Tuning a helical minibinder against FliT

The site on the flagellar protein FliT from Oxalobacteraceae poses a problem of mixed chemistry. Its helices expose greasy side chains interspersed with histidines, lysines and arginines, so a binder has to cover hydrophobic surface while accommodating the polar groups around it. The starting design was a 66-residue minibinder that presented two helices and their connecting loop to this surface.

Target sequence: MITINQSPASPEQFTSASKPEMLIAAVLHLMSHYSSRSAFSKDRHACVKLAAVIERHLSILSELNELGPILRETCAQLSEQWQLVIEHTLQEQRKERLAKRWRQFTQFT

Starting binder: MSESREALERHLREQLRPFIEEMKEMFEELSEKYDDDDPEDEERDIEWFEEIMESFAERIVRAVAQ

Folding the sequences together gives this model.
Amino acid sequence: MITINQSPASPEQFTSASKPEMLIAAVLHLMSHYSSRSAFSKDRHACVKLAAVIERHLSILSELNELGPILRETCAQLSEQWQLVIEHTLQEQRKERLAKRWRQFTQFT
Amino acid sequence: MSESREALERHLREQLRPFIEEMKEMFEELSEKYDDDDPEDEERDIEWFEEIMESFAERIVRAVAQ
Repeated sequence: MITINQSPASPEQFTSASKPEMLIAAVLHLMSHYSSRSAFSKDRHACVKLAAVIERHLSILSELNELGPILRETCAQLSEQWQLVIEHTLQEQRKERLAKRWRQFTQFT
Repeated sequence: MSESREALERHLREQLRPFIEEMKEMFEELSEKYDDDDPEDEERDIEWFEEIMESFAERIVRAVAQ
């Protein structure tokens, strides 16, 4: 039986050799949280910040030579889509701000 | 073997910490760009992001240590 250790003994292999894999995993994890938060929360400014982190790292991934061309192109396309997500969320915040000002003006009659 | 796994998990957390700190620094930088004039919202959002990243890190450490 060779199962004395359950995982590799080299932590440096964990962090240095798989840095792009770790970043992809983190981005996927953050996307899941974005979807959950945006579906169940009215707090859009936190969602904008999370979307911005996601987009920034997708852009970084799209330029990493350690990734193959399929994954680099996929990350580039996702980065563009998440730029649209950021823009949409900011527009929704702007609409809420204008609606709040309109209510304030209608209170003074 | 349980003691060896705990030592491995602790070592993995220490190795992962610089990555988690880089993610937290990026979130804090972007919080300044997209802030809504309420510093309590900014602090709450940072704490929320920290919880997300700590949960991610813990699950990775456990998966690798198994």

All structures and binding outcomes here were computed, not measured. Each mutant was made from, and compared with, the best design up to that point, called the template. Substitutions always refer to the binder.

1. With D45V introduced, the binder's predicted affinity fell. Binder D45, in the second helix, had formed a hydrogen bond to target H45 and a salt bridge to target K49, while resting on target A46. Valine kept only the A46 contact. A hydrocarbon side chain cannot replace either polar interaction, which probably explains the loss. The starting design remained the template.

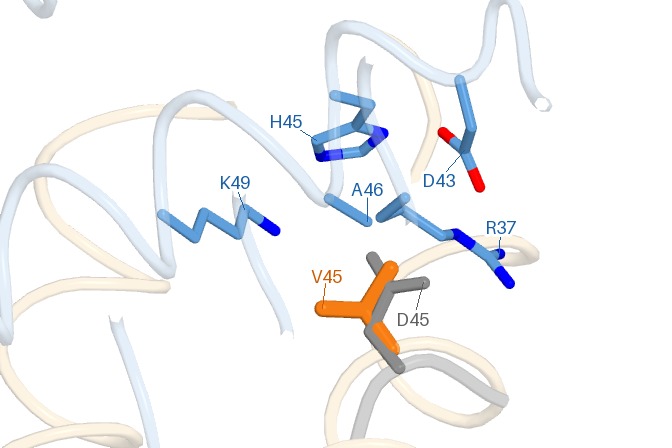
Binder substitution D45V near target H45, A46 and K49, with the old side chain in gray, the new one in orange and target residues in blue. Only one of the repeated predictions is pictured each time, with dashes for its possible hydrogen bonds; the description keeps to bonds found in a majority of the models.

2. What I52H did was reduce predicted binding. Binder I52, also in the second helix, had lain against target H33, with a backbone hydrogen bond to target H29. Histidine packed on H29 and hydrogen-bonded to it, but left H33, and the binder shifted, rearranging contacts along its first helix. The imidazole apparently could not reproduce the fit of the branched isoleucine, and the substitution was dropped.

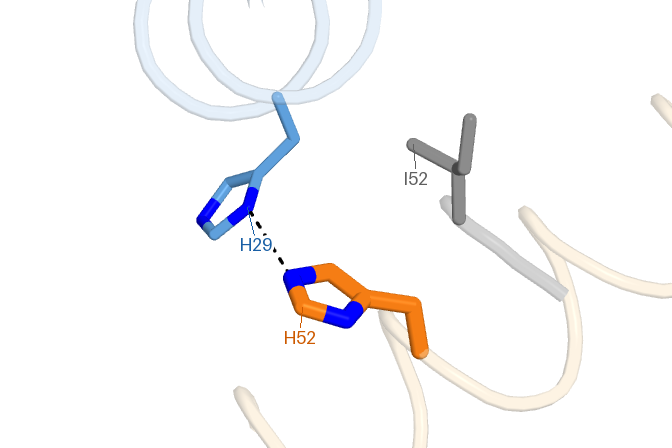
I52H beside target H29, with the old binder laid onto the new pose.

3. The mutant combining Q15R, M53A, F56L and I60D was predicted to bind far worse. In the second helix, binder F56 had spanned target M22, A25, A26 and H29, whereas leucine reached only A25 and H29. Binder I60 had covered target F14 and M22, which aspartate abandoned. Binder R15 found the backbone of target A17, A53 lost the methionine's faint touch on target L30, and the pose moved. Shrinking a ring and putting a charge by a greasy patch were plausible causes, though neither was tested alone. Nothing was kept.

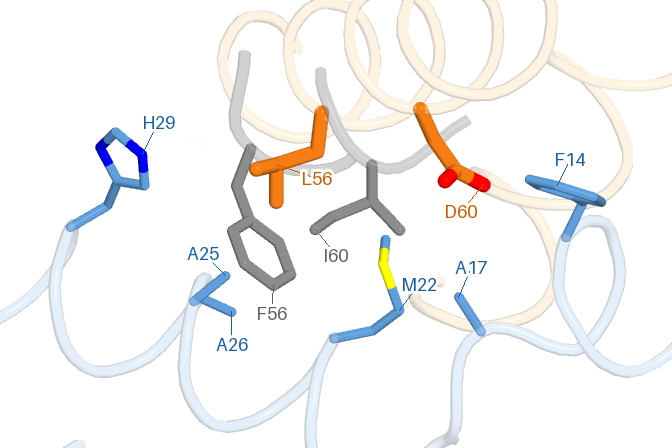
F56L and I60D near target F14, M22, A25, A26 and H29, with the old binder laid onto the new pose.

4. With D36H in the loop, predicted affinity rose. Binder D36 had been hydrogen-bonded to target H45, while the histidine merely grazed target Q93 and R97, so its own contacts hardly explained the gain. The binder settled into a new pose, however, in which its F27 gained target C47 and L50 and its M26 gained target V53. Releasing the loop from H45 may have let the first helix seat more closely. This mutant became the template.

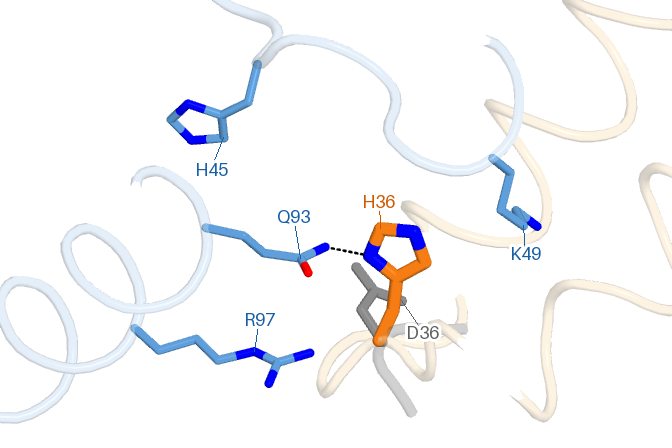
D36H among target H45, K49, Q93 and R97.

5. Q15Y left predicted binding about where it was. Binder Q15, in the first helix, had rested on target P11. Tyrosine instead lay against target T15 and M22 and made a hydrogen bond to the T15 backbone. The richer contacts brought no clear benefit, perhaps because this position sat at the margin of the interface. The template stayed as it was.

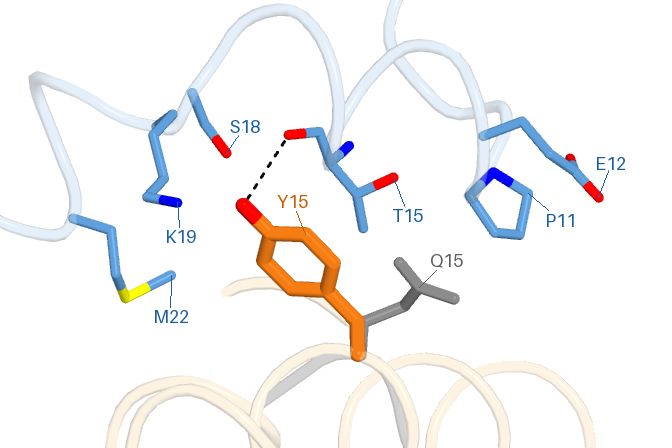
Q15Y near target P11, T15, K19 and M22.

6. The mutant carrying L16I, M26Q, F27L and D37E bound far worse in the prediction. Binder F27, in the first helix, had fitted against target C47, K49 and L50, while leucine met K49 and V53. Next to it, the polar Q26 only brushed target V53, R56 and H57, where methionine had packed. Binder I16 traded target M22 for F14, and E37 in the loop kept the salt bridge to target R97 but lost the one to R101. This mutant alone could not apportion the blame, and it was discarded.

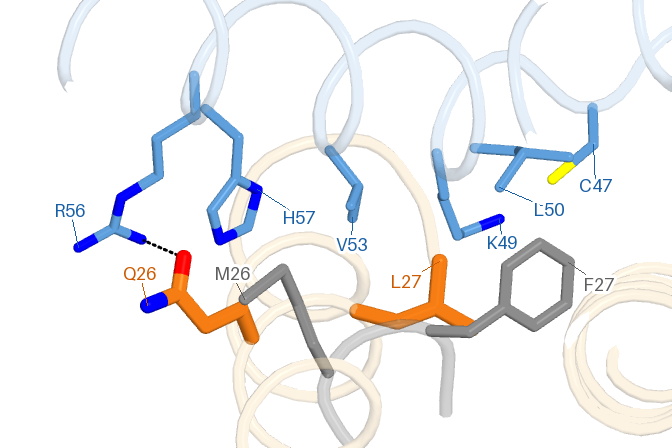
F27L and M26Q near target C47, K49, L50, V53, R56 and H57.

7. With F27L introduced by itself, predicted affinity fell steeply. Leucine again settled on target K49 and V53, giving up C47 and L50. The damage reached the second helix, where binder D45 lost a salt bridge to target R37, binder F49 left target L50, and binder I52 lost its backbone bond to target H29. Leucine is hydrophobic too, so the likely deficit was in size and shape: the broad phenyl ring seemed to seat both helices. This substitution was enough to produce a large loss like the previous mutant's, and F27 was retained.

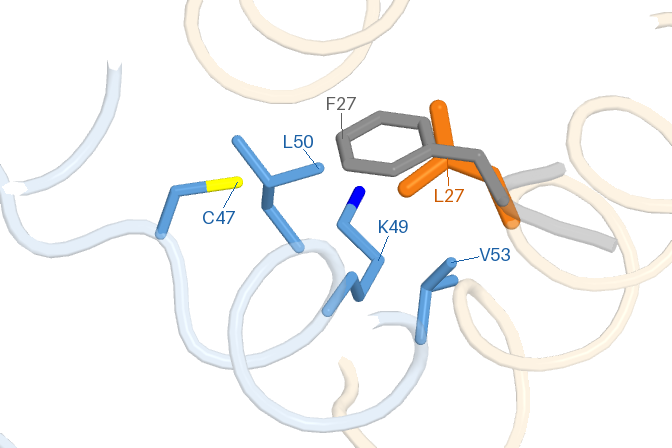
F27L against target C47, K49, L50 and V53.

8. Together, L8G, Q15Y, D41E and R59L boosted predicted binding. Binder D41, in the second helix, had no stable partner in the template, but the longer glutamate reached target H45 and hydrogen-bonded to it. Binder L59 lightly touched target H29, where arginine had made no lasting contact, and Y15 moved from target P11 to T15. Position 8 stayed off the target with either residue. The new hydrogen bond was an attractive explanation, since Q15Y alone had been neutral, but no mutant isolated it. All four substitutions entered the template.

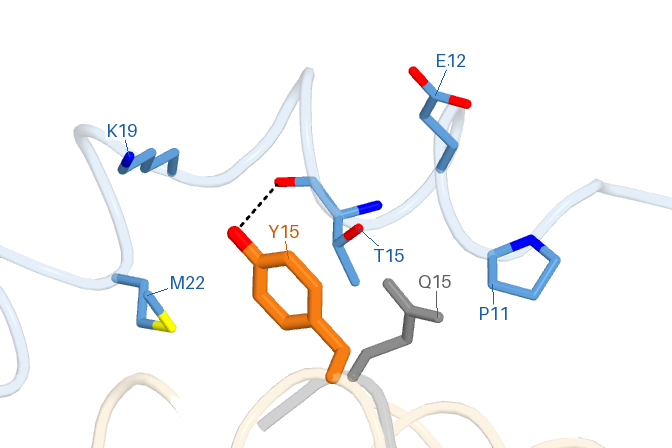
Q15Y near target P11, T15, K19 and M22.

9. The L12Y, L16D, F27L and Y34L mutant was predicted to bind far worse. Binder Y34 had stretched from the loop across target V48, K49, A52, I86 and L90, and leucine retained only K49. Binder positions 12, 16 and 27 all lost steady contact, with aspartate abandoning target M22, and the pose shifted. Much hydrophobic packing was gone, but F27L had already been costly alone, so the share of the others was unclear. None was carried forward.

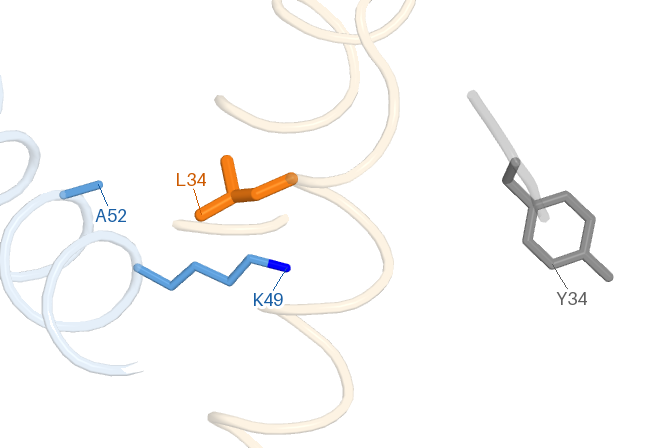
Y34L near target K49 and A52, with the old binder laid onto the new pose.

10. With Y15E, F27M, D35E and E41D introduced, predicted affinity dropped sharply. Binder M27, like leucine in the earlier single mutant, reached target K49 and V53 but missed C47 and L50. Binder E15 lost target T15, E35 lost a backbone hydrogen bond to target R97, and the shorter D41 only skimmed target H45. The result fitted a need for the ring at 27, although the other substitutions may have contributed. The template was unchanged.

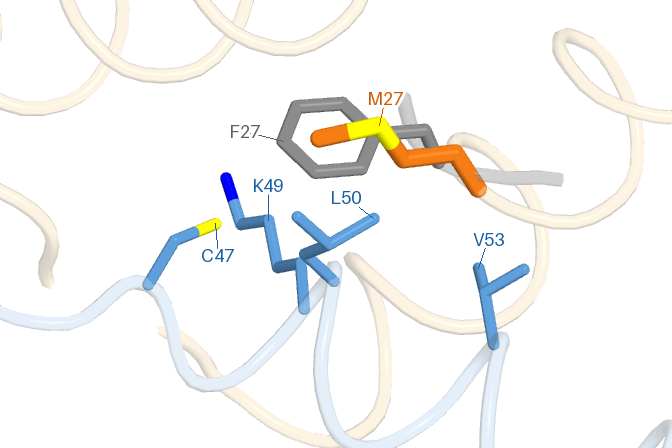
F27M against target C47, K49, L50 and V53.

11. What D35T did was leave predicted binding essentially unchanged. Binder D35, in the loop, had a backbone hydrogen bond with target R97, whereas threonine made no steady contact. That bond therefore looked dispensable, as might be expected in a loop exposed to water. With no gain, the substitution was not adopted.

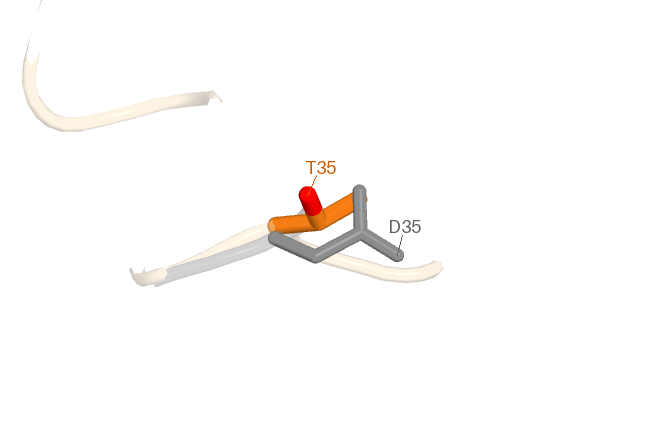
D35T, with no target residue close enough to be drawn.

12. The F27L single mutant, now made on the newer template, was again predicted to bind far worse. Of the phenylalanine's partners, target K49 and V53 remained, while C47 and L50 were lost. Binder D37 and E42 also lost their salt bridges to target R97 and K49, respectively. The intervening improvement had evidently not relieved the dependence on this ring, and F27 stayed.

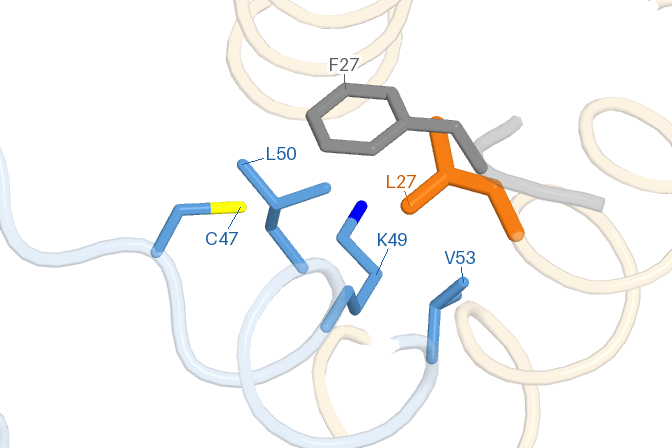
F27L in the newer template, beside target C47, K49, L50 and V53.

13. With L12M introduced, predicted affinity held steady. Binder L12, in the first helix, had been in glancing contact with target F14 and T15, and methionine packed properly on F14. Exchanging one greasy side chain for another at this edge seemed to matter little, and leucine was kept.

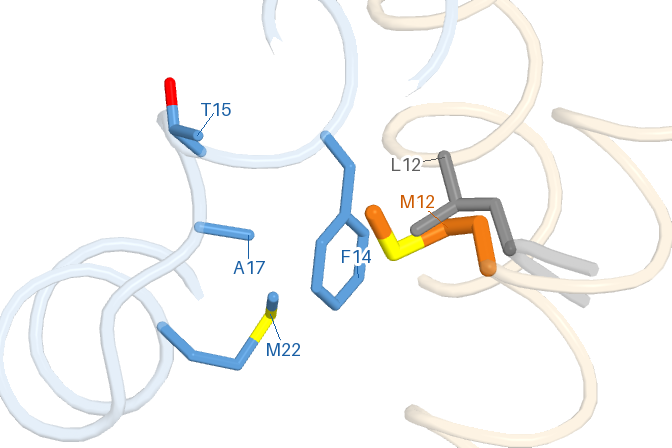
L12M near target F14, T15, A17 and M22.

14. The combination of Y15L, M23I, I52K and L59F reduced predicted binding. Binder M23 had packed on target H57, which the shorter, branched isoleucine barely reached. Binder K52 stayed on target H33 but lacked the backbone bond to H29, and binder Y34 slipped off target A52 and I86. These losses presumably outweighed the new packing of binder L15 on target P11 and of binder F59 on target H29. No single cause could be assigned, and the mutant was set aside.

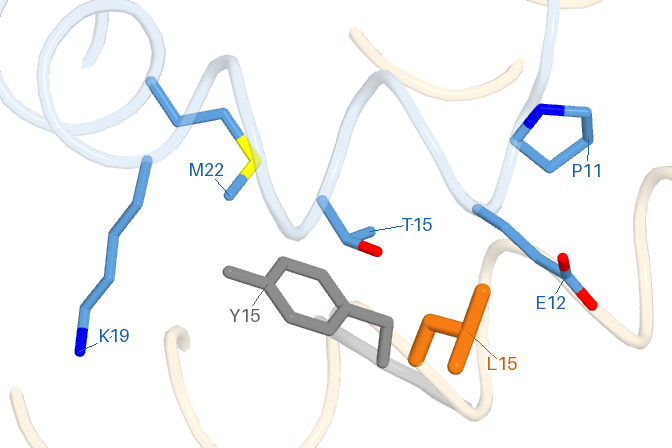
Y15L near target P11, T15, K19 and M22.

15. The mutant with F27Y, Y34H, F49W and I52L was computed to bind far worse. Binder Y27 held only target K49, and H34 left the tyrosine's broad patch for target H45. Binder W49 moved from target L50 to L30 and V53, L52 kept target H33 but lost the backbone bond to H29, and the pose shifted. Every ring had been replaced by another ring, so aromatic character was apparently not enough, with shape and polarity likely mattering too. The template stood.

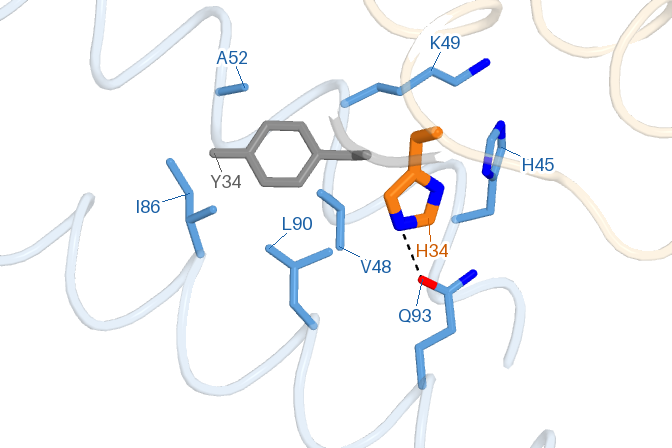
Y34H among target H45, V48, K49, A52, I86 and L90.

16. With Y15K, D35S, H36D and E42L introduced, predicted affinity fell. Binder K15 only grazed target T15, S35 lost target R97, and L42 could not keep the salt bridge to target K49. The restored D36 returned to target H45 and formed a salt bridge with R97. The pose shifted, and binder F27 lost target C47 and L50 while binder M26 lost target V53, the very contacts gained with D36H. This supported the idea that position 36 influenced how the first helix sat, though the reversal was not isolated. The mutant was not kept.

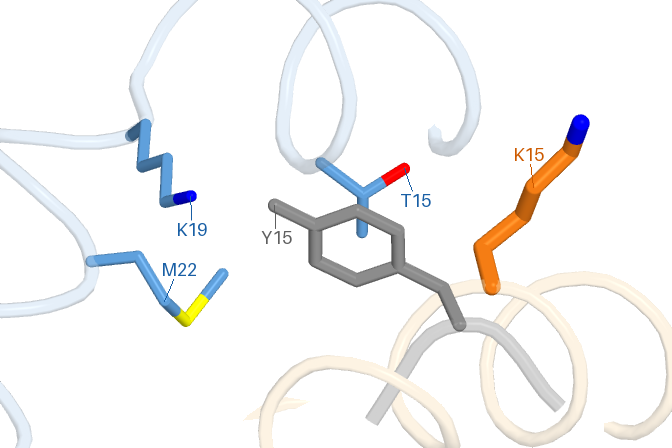
Y15K near target T15, K19 and M22.

The best design overall was mutant 8, which carried L8G, Q15Y, D36H, D41E and R59L. It was predicted to bind better than the starting design, and its interface was modelled with confidence.

Final binder: MSESREAGERHLREYLRPFIEEMKEMFEELSEKYDHDDPEEEERDIEWFEEIMESFAELIVRAVAQ

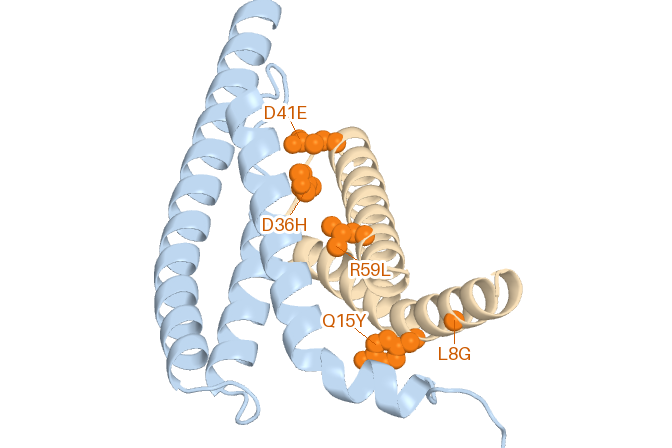
The final complex, with the target in pale blue, the binder in pale orange and side chains that differ from the start as orange spheres.

Above all, the predictions favor phenylalanine at binder position 27, against target C47, K49, L50 and V53. Leucine there was very costly by itself, and methionine and tyrosine appeared only in much poorer mutants. Isoleucine is favored over histidine at binder position 52, beside target H29 and H33. With less direct evidence, the predictions favor keeping the surrounding hydrophobic face: binder Y34 across target V48, A52, I86 and L90, binder F56 over target M22, A25, A26 and H29, and binder M23 and M26 by target H57. Binder F19 and W48 also packed broadly but were never varied.

Around that face, the predictions favor acids that reach the target's basic and polar groups. The case is clearest for binder D45, which ended up paired with target R37 and R44. It is more tentative for binder D37 with target R97 and R101, binder E42 with target K49, and binder E41 with target H45. At binder position 36, histidine is favored over aspartate, while positions 12, 15 and 35 each tolerated a substitution. The changes to avoid are shrinking the central rings, putting charge against greasy patches, and adding a local contact at the expense of the overall fit.